# Editing a nanobody against Shewanella ThiS

A histidine stands out at this site on ThiS, a sulfur carrier protein from Shewanella. It sits on a strand, with largely hydrophobic helix and loop residues nearby. The binder is a 118-residue nanobody. All structures and binding effects here are computed estimates, and none has been tested experimentally.

Target: MSVSNESALIALHVNDSRHQVPQGTTLSELLAILAVDSDSVALVSNGQVIPKSQWQNIACEPNAHIELFGAVAGG

Starting nanobody: QVQLVESGGGLVQPGGSLRLSCVDSRSISSYPEHNWYRQAPGKERELVAALYVNDIRGYADSVKGRFTISRDNAKNTVYLQMRDLKPEDTAVYYCNLGNGLYPGDGPWGQGTQVTVSS

A model of the two together, with the target as the first chain:
Amino acid sequence: MSVSNESALIALHVNDSRHQVPQGTTLSELLAILAVDSDSVALVSNGQVIPKSQWQNIACEPNAHIELFGAVAGG
Amino acid sequence: QVQLVESGGGLVQPGGSLRLSCVDSRSISSYPEHNWYRQAPGKERELVAALYVNDIRGYADSVKGRFTISRDNAKNTVYLQMRDLKPEDTAVYYCNLGNGLYPGDGPWGQGTQVTVSS
């Protein structure tokens, strides 16, 4: 398991809002915490597109700037 | 209008314990985030404990190991078990139900006072 259930909170930004999540939270766990369907979004962290295949492998960094974009069918 | 109702606060000696409850007549399970905040006089409100989906939990450093957040969906109740209370835990404690992406947007309780003093 990538994070303990009783971890200390860290702060970061998602879509310009400040959030607090447990330290060690992966990007995939962040989406679960935010109640976001992981199949419905693209994710940019600190200006870099992060592929979905990596979300479980990358922990959120304190003070990260994360942008979530909805999946758009035909635009 | 139905609001969250906190209870269980009071005056307690250092080292003591209290259990706070937060009840909503509606279903709390519709909210992905169940939070306890506190605000001491002259300080900003701070997130103390949060319960997320999949039993993921987070705590402020100052309370980790002493406070435990939990919920009982059948009773529409969120709990904060506080142990080994210290004078610096003195504050008004607020229950909040969050919607994930928009912190602070969900309903708030009126608060319950916790005072830790000998």

Numbering runs sequentially along each chain, without an antibody numbering scheme. Edited residues belong to the binder, and the residues they contact belong to the target. Each variant is compared with the best design so far, called the reference.

## Gly100Asn

Gly100 in CDR3 only brushes the target's His19, Ile33 and Leu34. Replacing it with asparagine is computed to be unfavorable, and the variant has no reliable pose. The loop may need glycine's small size or backbone freedom. The starting design remains the reference.

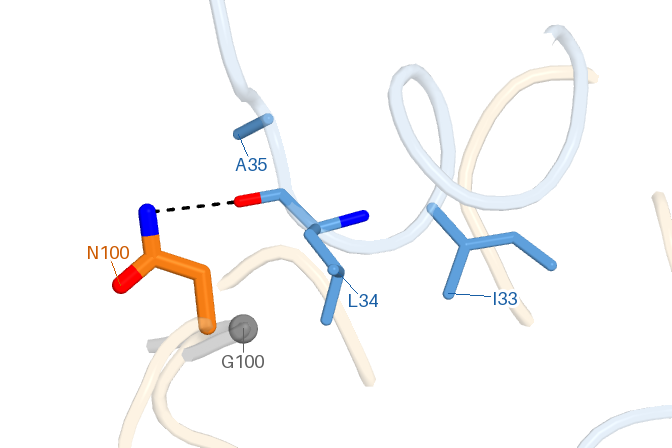
Gly100Asn beside target Ile33, Leu34 and Ala35, with the old side chain gray, the new one orange and target residues blue. Only one of the repeated predictions is pictured each time, with dashes for its possible hydrogen bonds; some don't hold up in repeat predictions, and the text doesn't count them.

## Arg57Lys

Arg57 in CDR2 grazes Asn5, Glu6, Ser7 and Pro22. The swap is computed to be neutral and is not kept. Lysine preserves the charge and still grazes Ser7 and Pro22, suggesting that arginine's guanidinium group adds little.

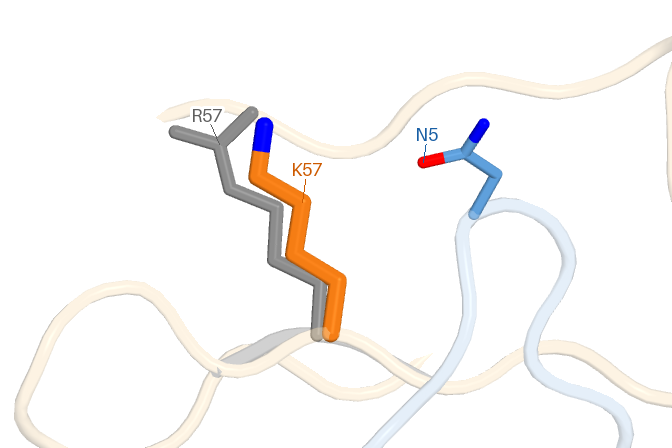
Arg57Lys near target Asn5.

## Glu33Gln, Asn99Leu and Leu101Met

Glu33 in CDR1 has no steady contact. In CDR3, Asn99 skims Leu34, while Leu101 packs against Leu34 and Val36 and makes a backbone hydrogen bond to His19. The trio is computed to be favorable and becomes the reference.

Met101 retains those contacts and adds Val14, Asn15 and Leu68, and binder Tyr52 gains Leu9. Gln33 and Leu99 engage the target no more than their predecessors. Flexible methionine plausibly reaches further into the hydrophobic patch, but no variant isolates its contribution.

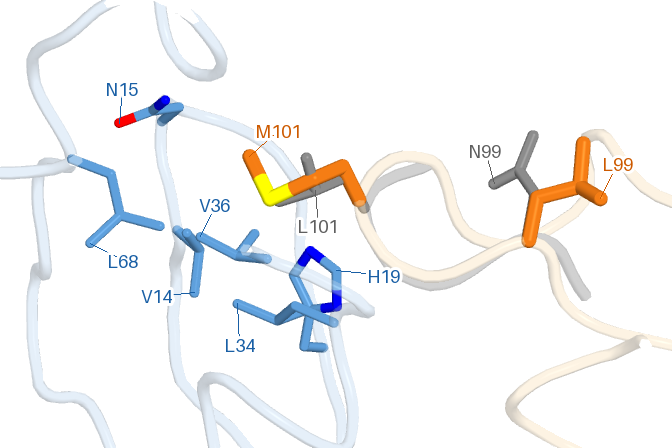
Leu101Met and Asn99Leu with target Val14, Asn15, His19, Leu34, Val36 and Leu68.

## Gly58Ala, Leu99Phe and Pro103Ile

Gly58 in CDR2 lies lightly against Ser7, Leu9 and Pro22. Leu99 skims Leu34, and Pro103 in CDR3 rests on His19. Computed to be strongly unfavorable, this set leaves no dependable pose and is dropped. Added bulk or the loss of proline's rigidity could be responsible.

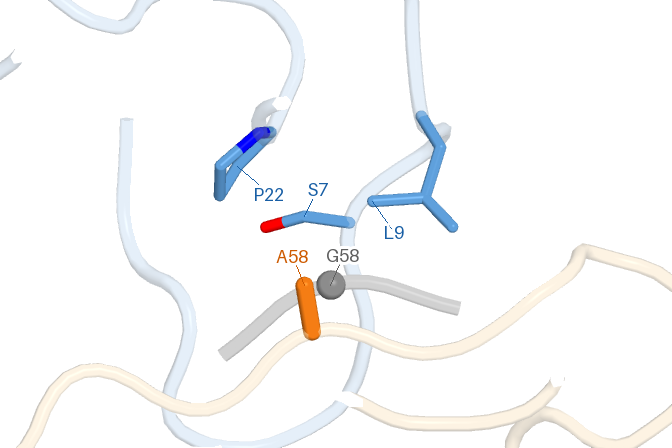
Gly58Ala with target Ser7, Leu9 and Pro22.

## Met101Phe

Met101 contacts Val14, Asn15, His19, Leu34, Val36 and Leu68. Phenylalanine in its place is computed to be neutral, so methionine stays. The ring trades Leu68 for Val72, and a backbone hydrogen bond to Leu34 joins the one to His19. Binder Gln33 also bonds to the backbone of target Ile33. The patch seems to accept either large hydrophobic side chain, with no net gain from the extra bonds.

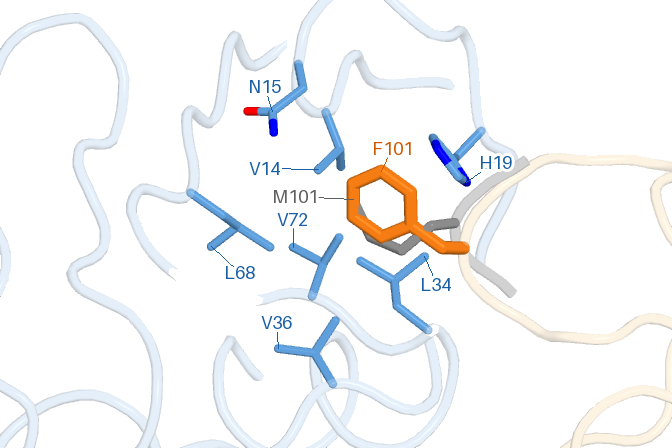
Met101Phe among target Val14, Asn15, His19, Leu34, Val36, Leu68 and Val72.

## Gly58Tyr

Here Gly58, with its faint contacts to Ser7, Leu9 and Pro22, changes alone. Tyrosine is computed to be strongly unfavorable and is discarded. No convincing pose emerges, probably because the chains approach too closely to admit a ring.

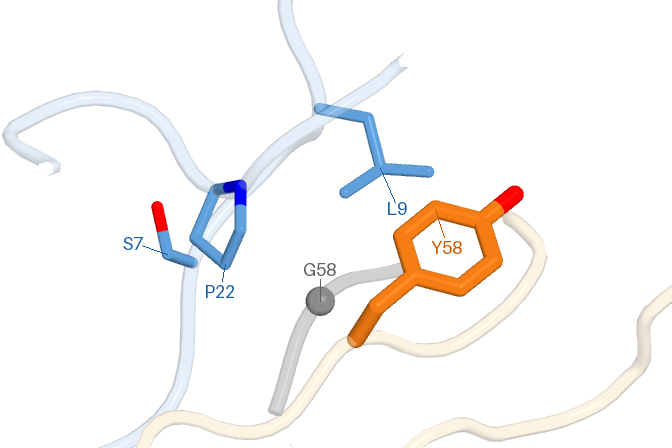
Gly58Tyr beside target Ser7, Leu9 and Pro22.

## Gly100Leu

Leucine replaces the glycine that brushes His19, Ile33 and Leu34. The edit is computed to be strongly unfavorable, with no reliable pose, and Gly100 stays. Since polar asparagine and nonpolar leucine both lose ground, space or backbone geometry is a likelier constraint than polarity.

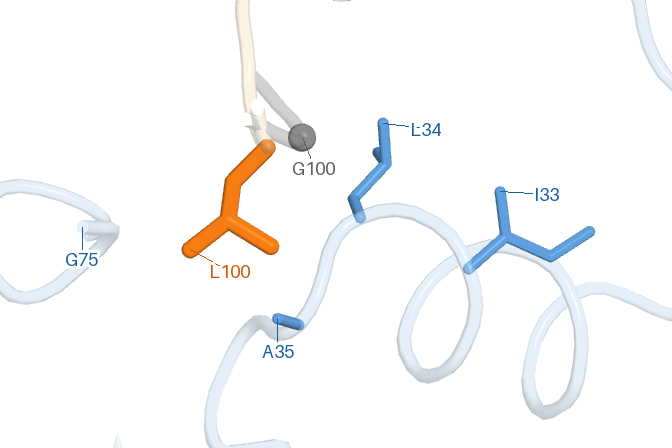
Gly100Leu with target Ile33, Leu34, Ala35 and Gly75.

## Gly58Gln

Glutamine puts a flexible, polar side chain where Gly58 skims Ser7, Leu9 and Pro22. This is computed to be strongly unfavorable and is set aside. The pose is again uncertain, suggesting that flexibility cannot make up for a shortage of room.

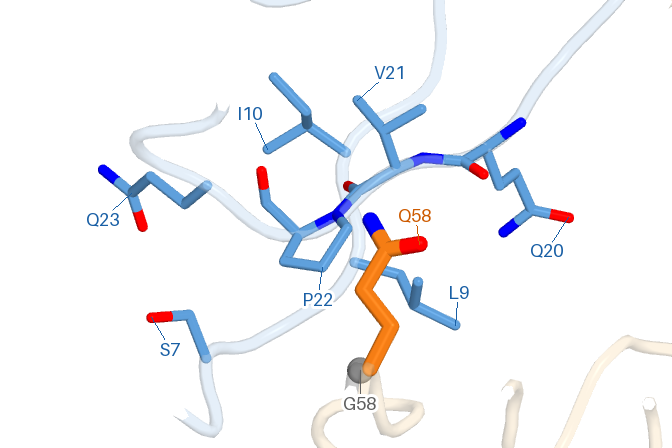
Gly58Gln overlaid on the reference pose, with target Ser7, Leu9, Ile10 and Gln20 through Gln23.

## Tyr102Ser

Tyr102 in CDR3 has no lasting target contact. Shrinking it is computed to be neutral, and the reference stands. Serine makes no steady contact either, while binder Lys64 loses Ser7 and Met101 loses Asn15. The ring appears dispensable to the modeled interface.

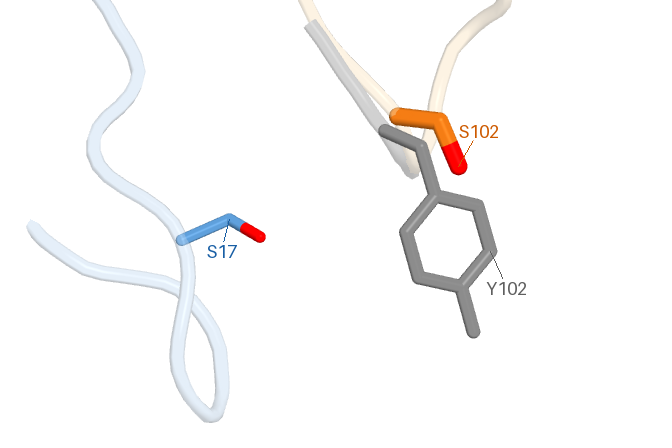
Tyr102Ser near target Ser17.

## Ile56Thr, Gly58Ile and Gly100Ser

Ile56 in CDR2 packs against Pro22 and Glu29. Gly58 lightly touches Ser7, Leu9 and Pro22, as Gly100 does His19, Ile33 and Leu34. Together the edits are computed to be strongly unfavorable, give no trustworthy pose and are dropped. Either glycine replacement could explain this, so threonine cannot be judged.

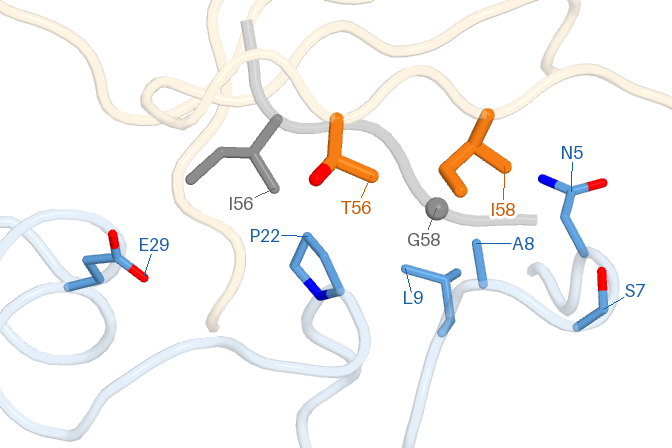
Gly58Ile and Ile56Thr with target Asn5, Ser7, Ala8, Leu9, Pro22 and Glu29.

## Ile56Leu

This edit moves the branch point of the side chain lying against Pro22 and Glu29. It is computed to be favorable and gives a new reference. Leu56 keeps Glu29 but loses Pro22. Binder Gln33 gains a hydrogen bond to the target Ile33 backbone, and binder Pro32 leaves Ala35. Leucine may let the binder settle better against the helix, though the contacts offer no clear explanation.

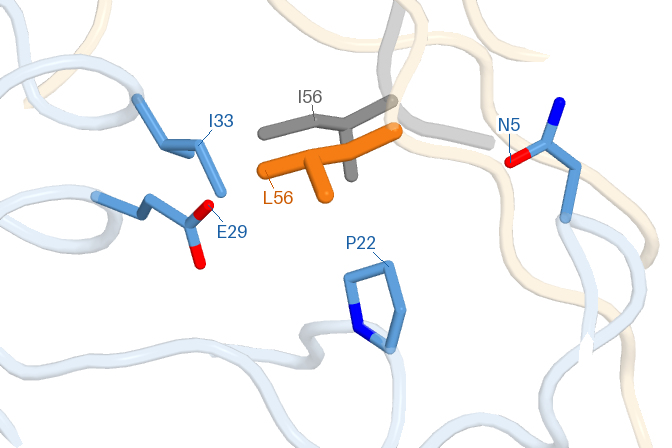
Ile56Leu with target Asn5, Pro22, Glu29 and Ile33.

## Tyr52Phe, Arg57Ala and Gly58Val

Tyr52 in CDR2 packs against Leu9, Pro22 and Ile33 and hydrogen-bonds to the Gln20 backbone. Arg57 grazes Asn5, Ser7 and Pro22, and Gly58 skims Ser7, Leu9 and Pro22. The combination is computed to be strongly unfavorable and is not kept. No credible pose remains. Losing tyrosine's hydroxyl may matter, but crowding at 58 could suffice.

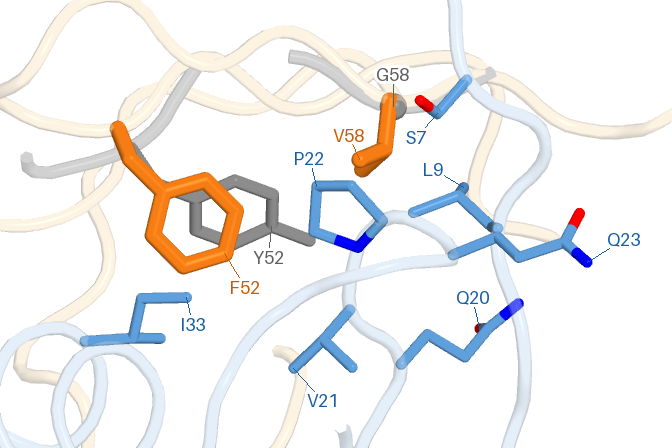
Tyr52Phe and Gly58Val overlaid on the reference pose, with target Ser7, Leu9, Gln20 through Gln23 and Ile33.

## Asn54Leu

Asn54 in CDR2 makes no steady contact with ThiS. With leucine there, the variant is computed to be favorable and takes over as the reference. Leu54 packs against Glu29, presumably along the nonpolar stretch of its side chain. Binder Leu56 also reaches Ile33, and framework Lys64 packs against Glu6 and bonds to its backbone. Fuller coverage of the helix is a likely benefit.

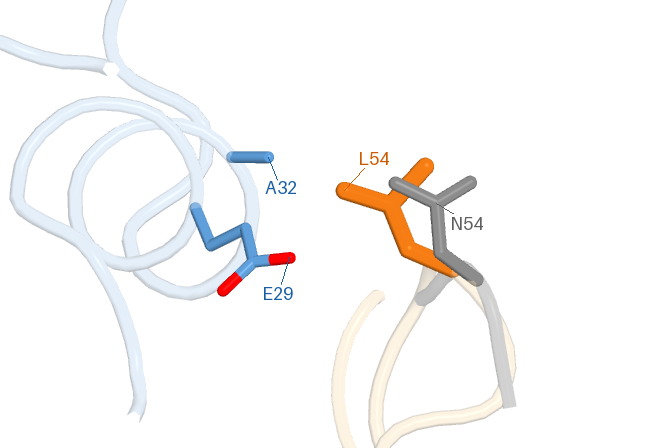
Asn54Leu beside target Glu29 and Ala32.

## Tyr52Met, Arg57Thr and Gly58Leu

Tyr52 bonds to the Gln20 backbone amid Leu9, Pro22 and Ile33. Arg57 now grazes Val3, Ser7 and Pro22, and Gly58 still skims Ser7, Leu9 and Pro22. These edits are computed to be strongly unfavorable and are discarded, with the pose unresolved. Methionine lacks tyrosine's ring and hydroxyl, but the side chain added at 58 again obscures the cause.

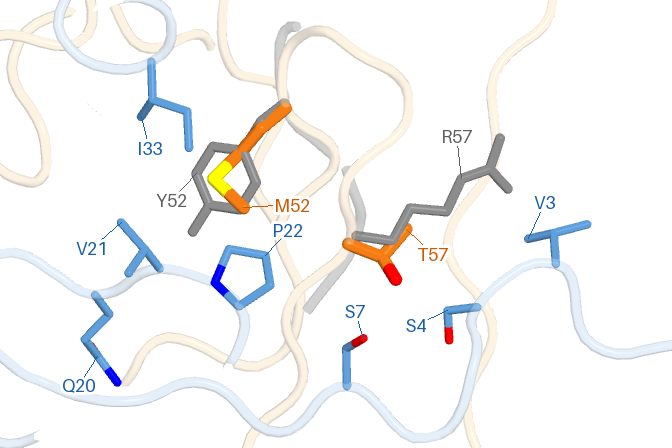
Tyr52Met and Arg57Thr overlaid on the reference pose, with target Val3, Ser4, Ser7, Gln20, Val21, Pro22 and Ile33.

## Arg57Thr, Leu99Gly and Met101Ile

Arg57 grazes Val3, Ser7 and Pro22, and Leu99 brushes Leu34 and Ala35. Met101 packs against Val14, Leu34 and Val36 and bonds to His19. The set is computed to be unfavorable, leaving the reference in place.

Ile101 keeps His19 and Val36 but loses Val14 and Leu34. Thr57 and Gly99 make only glancing contacts, binder Gln33 loses target Ile33, and Tyr52 gains Val21. Shorter, beta-branched isoleucine may fill the patch poorly, although the other edits could contribute.

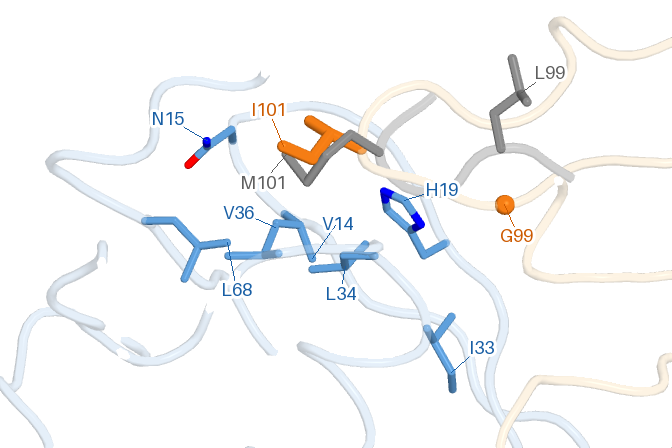
Met101Ile and Leu99Gly with target Val14, Asn15, His19, Ile33, Leu34, Val36 and Leu68.

## Tyr59Asn

Tyr59 in CDR2 forms backbone-to-backbone hydrogen bonds with Ser7 and Leu9. Asparagine is computed to be neutral and is not adopted. It preserves those bonds and adds one to Glu6. Binder Arg57 gains Glu6 as Lys64 loses it, and Tyr52 trades Leu9 for Val21. The backbone probably does most of the work at 59.

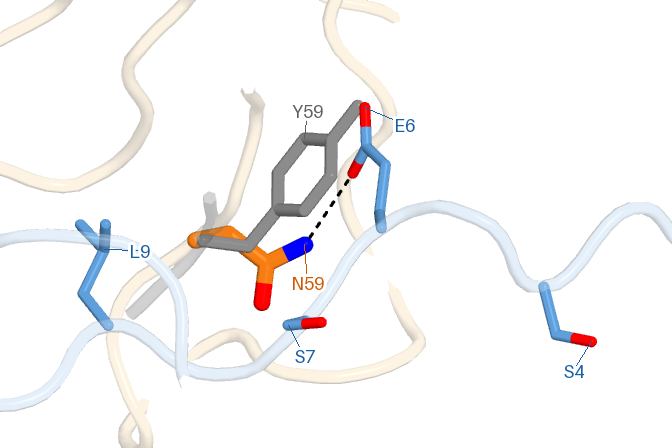
Tyr59Asn with target Ser4, Glu6, Ser7 and Leu9.

## The combined design

The best design carries Glu33Gln, Asn54Leu, Ile56Leu, Asn99Leu and Leu101Met. It is computed to be far more favorable than the start, with moderate confidence in the predicted interface.

Final nanobody: QVQLVESGGGLVQPGGSLRLSCVDSRSISSYPQHNWYRQAPGKERELVAALYVLDLRGYADSVKGRFTISRDNAKNTVYLQMRDLKPEDTAVYYCNLGLGMYPGDGPWGQGTQVTVSS

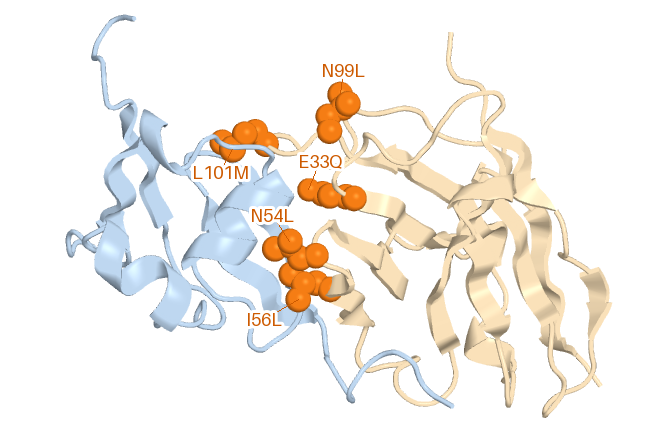
The whole final complex, with the target pale blue, the binder pale orange and side chains that differ from the start as orange spheres.

## What ThiS wants from a binder

The predictions favor a large hydrophobic side chain at binder position 101, methionine or phenylalanine, against target Val14, Leu34 and Val36. That residue's backbone and binder Pro103 engage His19. Leucines at binder positions 54 and 56 are favored against helix residue Glu29, with Leu56 also covering target Ile33 alongside binder Pro32, Gln33 and Val53.

Binder Tyr52 bridges Leu9, Pro22 and Ile33 and bonds to Gln20, so it seems worth keeping, though it is never edited alone. The backbone of binder residue 59 pairs with Ser7 and Leu9, and framework Leu47 and Lys64 add contacts nearby. Binder positions 57, 59 and 102 each tolerate the one replacement tried alone.

Above all, the predictions favor keeping binder Gly58 and Gly100. Every variant that adds a side chain at either position is computed to be unfavorable and lacks a reliable pose.